# Fitting a minibinder to a globin's helical surface

How can a small protein cover a greasy surface without burying the charges around it? That is the problem posed by this globin domain-containing protein from Bacteroidota, where aromatic and aliphatic side chains lie among histidines, lysines and an arginine. The structures here are models, so every effect on binding is a prediction rather than a measurement.

The target sequence: MNEHQILKIKNSWSIISLNHKEIGLAFYNRLFEMAPGVRHLFKGDIHTLAGKLTMILAYVVSKVDRYEEIIDKVRHLGQRHNVYGAAPEHYDVVGACLIATLREALQDQWDAETEKAWVTAFTIIKQNMLEGQMAEV

The starting binder, 63 residues long: SPEFDFGGLSDLTVAAILAAAYALGADLDVEALRELARRFRRRGNTRAARLVEALIEEIEREQ

A model of the two together, with the target as the first chain:
Amino acid sequence: MNEHQILKIKNSWSIISLNHKEIGLAFYNRLFEMAPGVRHLFKGDIHTLAGKLTMILAYVVSKVDRYEEIIDKVRHLGQRHNVYGAAPEHYDVVGACLIATLREALQDQWDAETEKAWVTAFTIIKQNMLEGQMAEV
Amino acid sequence: SPEFDFGGLSDLTVAAILAAAYALGADLDVEALRELARRFRRRGNTRAARLVEALIEEIEREQ
């Protein structure tokens, strides 16, 4: 990611955080509207789920200018997920749901450069998670 | 059939969503996941079932 994209992520997140208490709630509401049948697979109330996601997003944004630190953790996460046969396109639904959630939260301030920056960030995370799953350790 | 209304998403996409959600800090119901994996196997979707089974193993290893 370049400095311009990092700035777009940090600026958009700052605005979203001021105007939305729990972006993770918006994400899970969208996910369960899209795929109602998955709700019962999740334990706990939706606010607990949302809080954890919001904290992870905040953490990722706080490290986006030093994303090498994030990549190592993401690759280790992929190594711990013994998920054979997962193809990259199957994870794209989660990324699309998240990007749509962020877009709705930012409204008129969401532009093509902001979208590209977030798409790039999630593509990097996805690719490194999948590489961790396939790595011989 | 509300428990199977995945909005037209494939079984493998549903399994990937659950794996991604777990990575994002979600707490998943292992017994419900076991039932899902058994249902995927009964439908002949062994790739999706294996994904869910691998996710169950990861959750149990961390617990």

The binder's first helix lies across the target's hydrophobic residues. The following loop and second helix meet target Leu41, Phe42 and Lys43, and the third helix reaches target Arg80. Swaps always name binder residues, and each design is compared with the best design so far, initially the starting binder.

## The first helix and its neighbours

What happens with Leu24Gln and Gly25His, where the first helix ends?

Result: The design ranks worse. Leu24 rests against target Leu53 and Ile56, whereas glutamine only grazes its surroundings, and His25 hardly reaches target Lys52. A polar amide is probably a poor partner for this aliphatic patch, though the swaps are not tested separately.

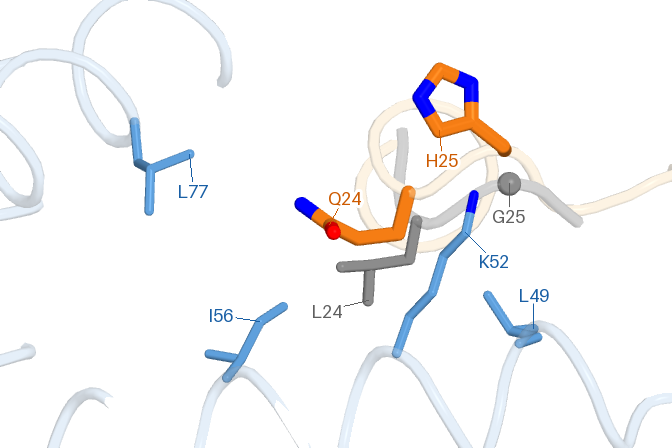
Leu24Gln and Gly25His near target Leu49, Lys52, Ile56 and Leu77, with the old binder overlaid on the new pose, old side chains gray, new ones orange and target residues blue. Each close-up shows one of several predicted models, with close polar atoms joined by dashes; the text counts only contacts that most of the models share.

How about Val14Trp in the first helix, with Glu57Arg in the third?

Result: This pair ranks far worse. Valine just brushes target Val38, while tryptophan covers Leu31, Ala35 and Val38. Position 57 makes no lasting contact either way. Binder Asp5 and Phe6 lose packing on target Pro36 and Gly37, so the large ring may displace the opening loop.

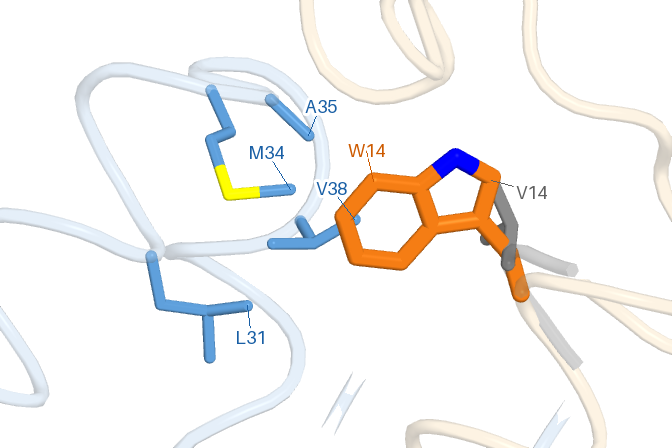
Val14Trp beside target Leu31, Met34, Ala35 and Val38.

What do Leu12Ile, Leu18Glu and Ala32Met do together?

Result: They rank far worse. Ile12 keeps leucine's contact with target His90, and Met32 adds target His40 to alanine's contact with Leu41. Leu18 lies on target Leu41 and Phe42, but glutamate keeps only Leu41. A carboxylate on this greasy patch is a likely cost, since it must shed water without gaining a counter-charge.

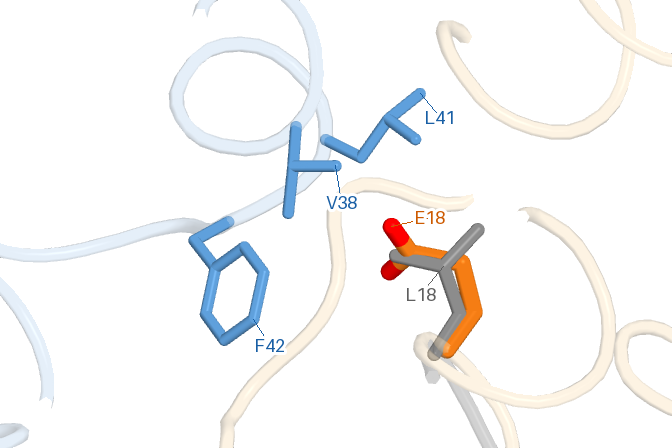
Leu18Glu beside target Val38, Leu41 and Phe42.

Suppose we combine Ala16Tyr, Ala26Gly and Glu58Arg, spanning both the first and third helices?

Result: The combination ranks worse. Tyr16 keeps target His90 but trades Tyr91 for Ala86. Gly26 lacks the methyl group that sits on target Phe42. Arg58 gives up glutamate's salt bridge to target Arg80 and hydrogen-bonds to the backbone of Met129. With so much changing, no one swap can take the blame.

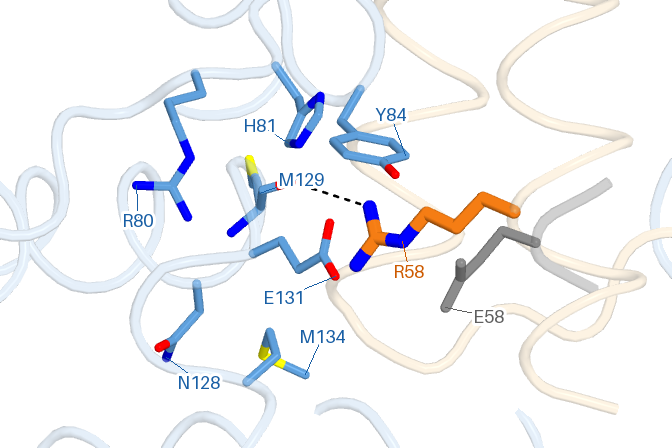
Glu58Arg near target Arg80, His81, Tyr84 and Met129.

## The loops and their flanking helices

What follows from Tyr22Asp in the first helix and Leu28Lys in the loop after it?

Result: The design ranks worse. Asp22 stays against target His81 and adds a hydrogen bond, while Lys28 still touches target Phe42. These contacts alone do not explain the drop. Replacing two largely nonpolar side chains with charges may unsettle the helix, whose Ala16 and Ile17 lose target Tyr91 and Val94.

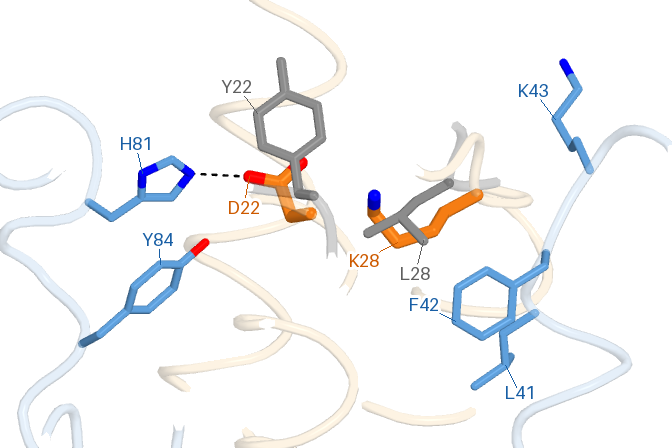
Tyr22Asp and Leu28Lys near target His81, Tyr84, Leu41, Phe42 and Lys43.

And Pro2Ala and Glu3Asp in the opening loop, with Leu36Gly in the second helix?

Result: This trio ranks worse. Position 2 remains marginal, and Asp3 keeps glutamate's packing on target His40 while adding a hydrogen bond through the backbone. Gly36 loses leucine's light touch on target Leu41. Glycine tends to destabilize helices, so the cost may lie in the binder's own fold.

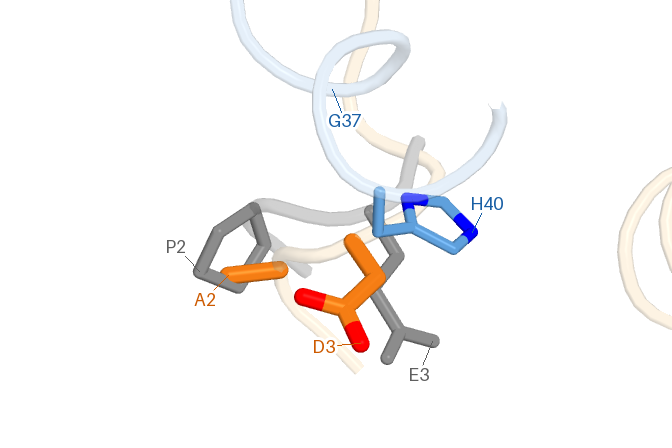
Pro2Ala and Glu3Asp beside target Gly37 and His40.

What if Ala26Gly is paired with Ala32Val?

Result: The ranking is far worse. Gly26 again loosens the contact with target Phe42, and binder Leu18 loses that ring too. Val32 touches target His40 as well as Leu41. A more flexible loop and a branched residue less suited to a helix could both contribute.

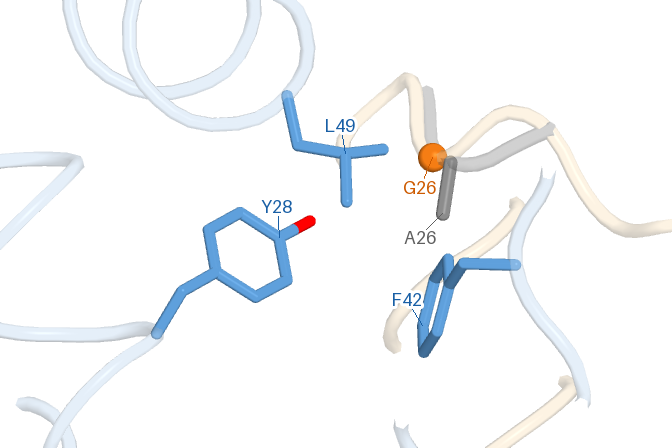
Ala26Gly near target Tyr28, Phe42 and Leu49.

## The aromatic pocket and its surroundings

How does the binder fare with Leu12Glu, Ala21Met and Glu58Arg?

Result: It ranks better, and all three swaps enter the best design so far. Ala21 reaches only target Phe42, but methionine extends to Phe27, Tyr28 and Val94 as well. A flexible, nonpolar chain plausibly suits this aromatic pocket. Meanwhile, Glu12 lets go of target His90, and Arg58 switches its salt bridge from target Arg80 to Glu136. The gain belongs to the set, and Glu58Arg has already appeared in a design that ranks worse.

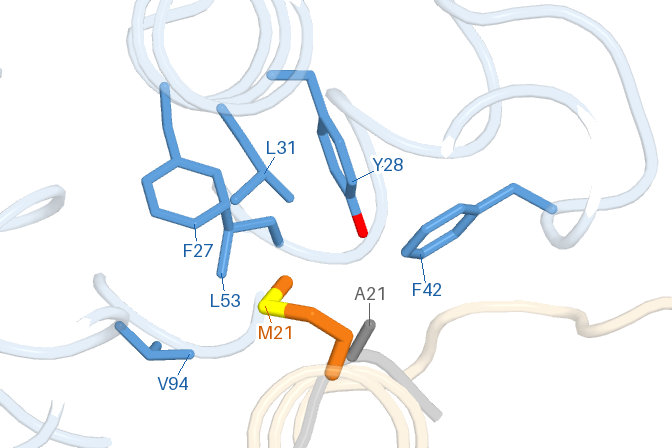
Ala21Met among target Phe27, Tyr28, Leu31, Phe42, Leu53 and Val94.

What about Met21Gln in that pocket, with Asp29Glu in the loop?

Result: The ranking is essentially unchanged, so we keep the previous design. Gln21 loses target Phe27 and Val94 but stays on Tyr28 and Phe42, and hydrogen-bonds to Tyr28. That bond may offset the lost packing. Glu29 preserves the backbone hydrogen bond to target Leu41 and adds packing there.

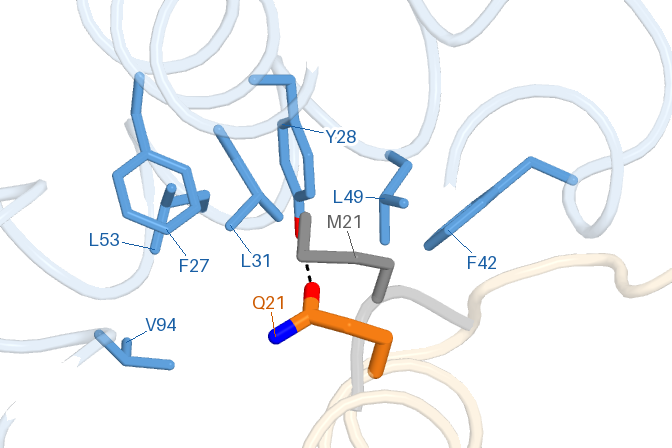
Met21Gln among target Phe27, Tyr28, Phe42 and Val94.

Where do Leu24Gln, Ala26Leu and Leu28Thr take us?

Result: To a design that ranks far worse. Gln24 leaves target Leu53 for Leu49 and a hydrogen bond through the backbone with Lys52. Leu26 adds target Leu49, and both it and Thr28 still touch Phe42. The binder settles in a different position, with Met21 off target Phe27. Both designs containing Gln24 rank lower, which suggests a preference for leucine there.

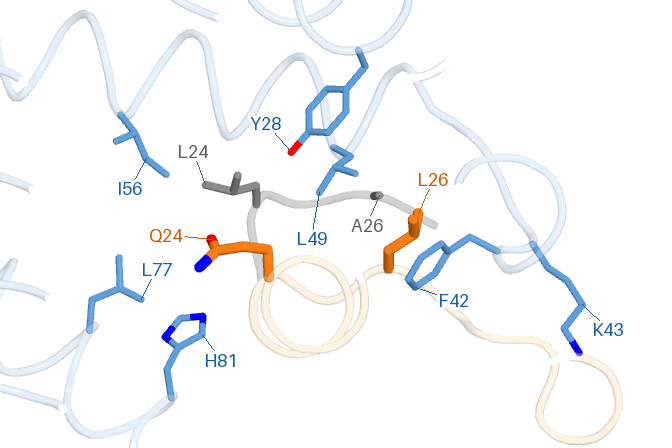
Leu24Gln and Ala26Leu near target Tyr28, Phe42, Leu49 and Ile56.

What happens when Glu3Gln, Asp29Leu and Arg58Leu remove charges around the rim?

Result: The design ranks far worse. Beforehand, Glu3 rests on target His40, Asp29 meets target Leu41 and Lys43, and Arg58 pairs with target Glu136. Afterwards, the model cannot place the binder reliably, so there are no new contacts to interpret and the cause stays open.

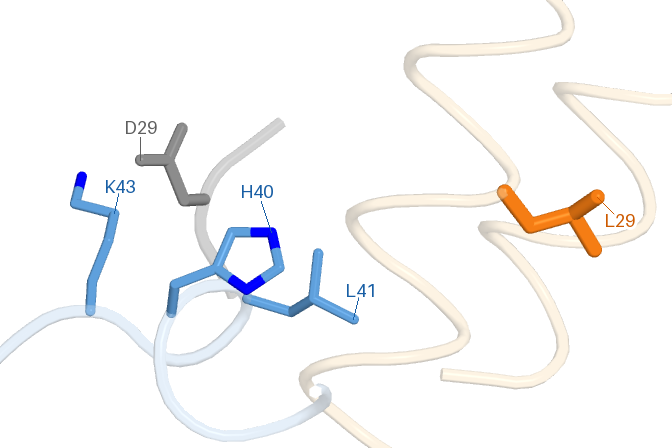
Asp29Leu near target His40, Leu41 and Lys43, with the variant overlaid on the earlier design's pose.

## The middle of the first helix

What do Ile17Tyr, Ala19Thr and Ala20Tyr bring?

Result: A far worse ranking. Tyr17 keeps isoleucine's contacts with target Leu31 and Val94, and trades Val93 for Val38 and Phe42. Thr19, like alanine, hardly touches the target. Tyr20 presses on target Tyr91, Val94 and Met129, where alanine makes little contact. Two rigid rings with hydroxyls may be too much for this nonpolar surface, and binder Arg58 also loses its salt bridge.

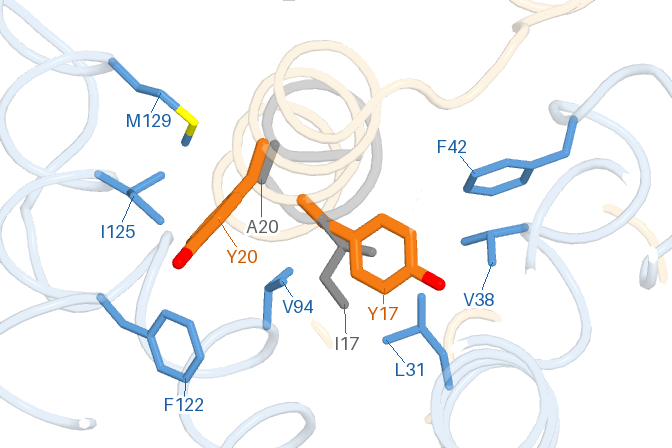
Ile17Tyr and Ala20Tyr near target Leu31, Val38, Phe42, Val94 and Met129.

How does Met21Tyr fare alongside Phe4Gly in the opening loop?

Result: The pair ranks far worse. Tyr21 keeps target Phe27, Tyr28 and Phe42 but exchanges Val94 for Leu31, and binder Ile17 loses Val94 too. Gly4 gives up only a faint contact with target Gly37. The pocket may accommodate flexible methionine or glutamine more easily than a ring, although the glycine could also matter.

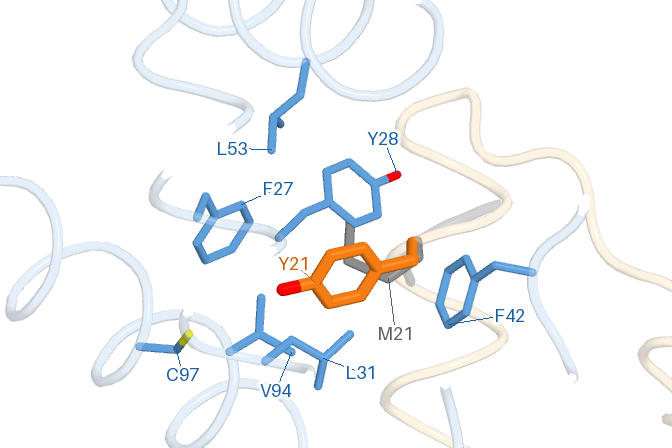
Met21Tyr among target Phe27, Tyr28, Leu31, Phe42 and Val94.

What about Ala20Ile with Ala23Leu?

Result: This design ranks better and becomes the best design so far, carrying both swaps forward. Ile20 lies against target His90, Tyr91 and Val94, while position 23 moves from target Met129 to His81. Moderately larger aliphatic side chains probably fill space that alanine leaves open, even though binder Ile17 loses target Leu31 and Val94.

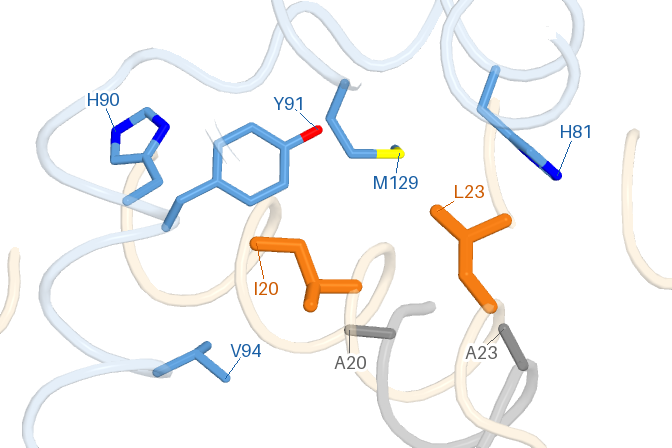
Ala20Ile and Ala23Leu near target His81, His90, Tyr91, Val94 and Met129.

## The polar rim and the histidines

Do Asp27Glu and Arg58Lys, which preserve charge, change anything?

Result: The ranking holds about level, and neither swap is kept. Glu27 retains the backbone hydrogen bond to target Lys43 and the salt bridge to Lys52. Arg58 by now lies on target His81 and bonds to the backbone of Arg80, close to a like charge. Lysine instead hydrogen-bonds to His81 and touches Tyr84. These positions appear to tolerate modest changes of shape.

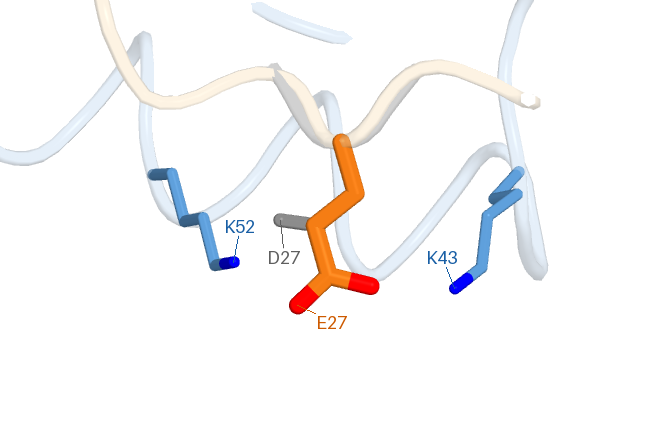
Asp27Glu beside target Lys43 and Lys52.

And Leu23Glu, with Leu51Met in the third helix?

Result: It ranks about the same, leaving the best design so far in place. Glu23 keeps target His81 and adds packing on Leu77, a salt bridge to Arg80 and a hydrogen bond to Tyr84. Met51 lies on target Tyr84 as leucine does. Unlike Glu18, this carboxylate finds polar partners, which may repay the cost of shedding water.

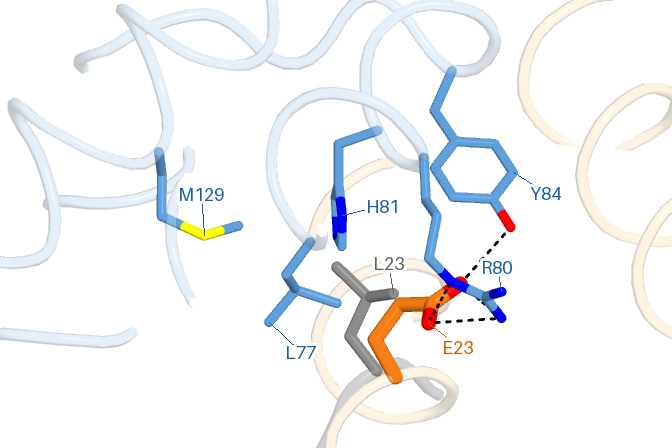
Leu23Glu near target Leu77, Arg80, His81 and Tyr84.

What comes of Gly7Arg, Glu12Leu and Ile20Val?

Result: Together they rank worse. Arg7 reaches target Met34 and Pro36, where glycine hardly touches anything, and Leu12 restores packing on target His90. The shorter Val20 keeps target Tyr91 and Val94 but loses His90. Binder Asp5 and Leu24 also lose target Pro36 and Ile56. Valine may underfill its site, but the other swaps cloud that reading.

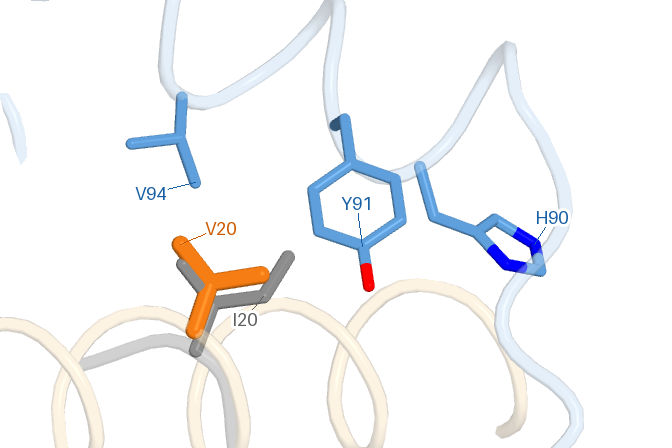
Ile20Val beside target His90, Tyr91 and Val94.

## What this target wants

The best design overall carries Leu12Glu, Ala20Ile, Ala21Met, Ala23Leu and Glu58Arg. It ranks better than the start, and its interface is modelled with confidence.

Its sequence: SPEFDFGGLSDETVAAILAIMYLLGADLDVEALRELARRFRRRGNTRAARLVEALIERIEREQ

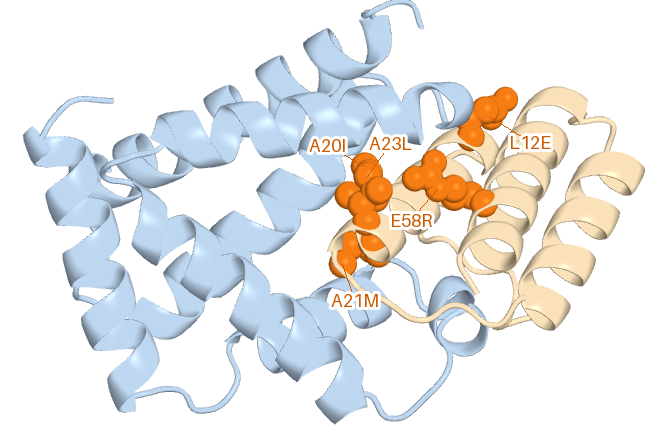
The final complex, with the target pale blue, the binder pale orange and side chains that differ from the start as orange spheres.

Because swaps always come in groups, preferences at single positions are inferences. The predictions favor a first helix with medium-sized, mostly nonpolar side chains. Binder Leu18 covers target Leu41 and Phe42, Ile20 meets His90, Tyr91 and Val94, and Leu24 meets Leu53 and Ile56. Position 21 suits a flexible chain reaching target Phe27, Tyr28 and Phe42, either methionine or a glutamine that bonds to Tyr28.

At the rim, the predictions favor keeping alanine at binder positions 26 and 32, and acidic residues at 27 and 29, whose backbones bond to target Lys43 and Leu41. Position 23 accepts leucine or a glutamate paired with target Arg80, and position 58 accepts arginine or lysine.

They disfavor designs that add large rings along the first helix, put polar groups at 18 or 24, introduce glycine at 26 or 36, or strip several rim charges at once. Extra contact alone does not earn a better rank here, and the side chain's size and polarity seem to matter more.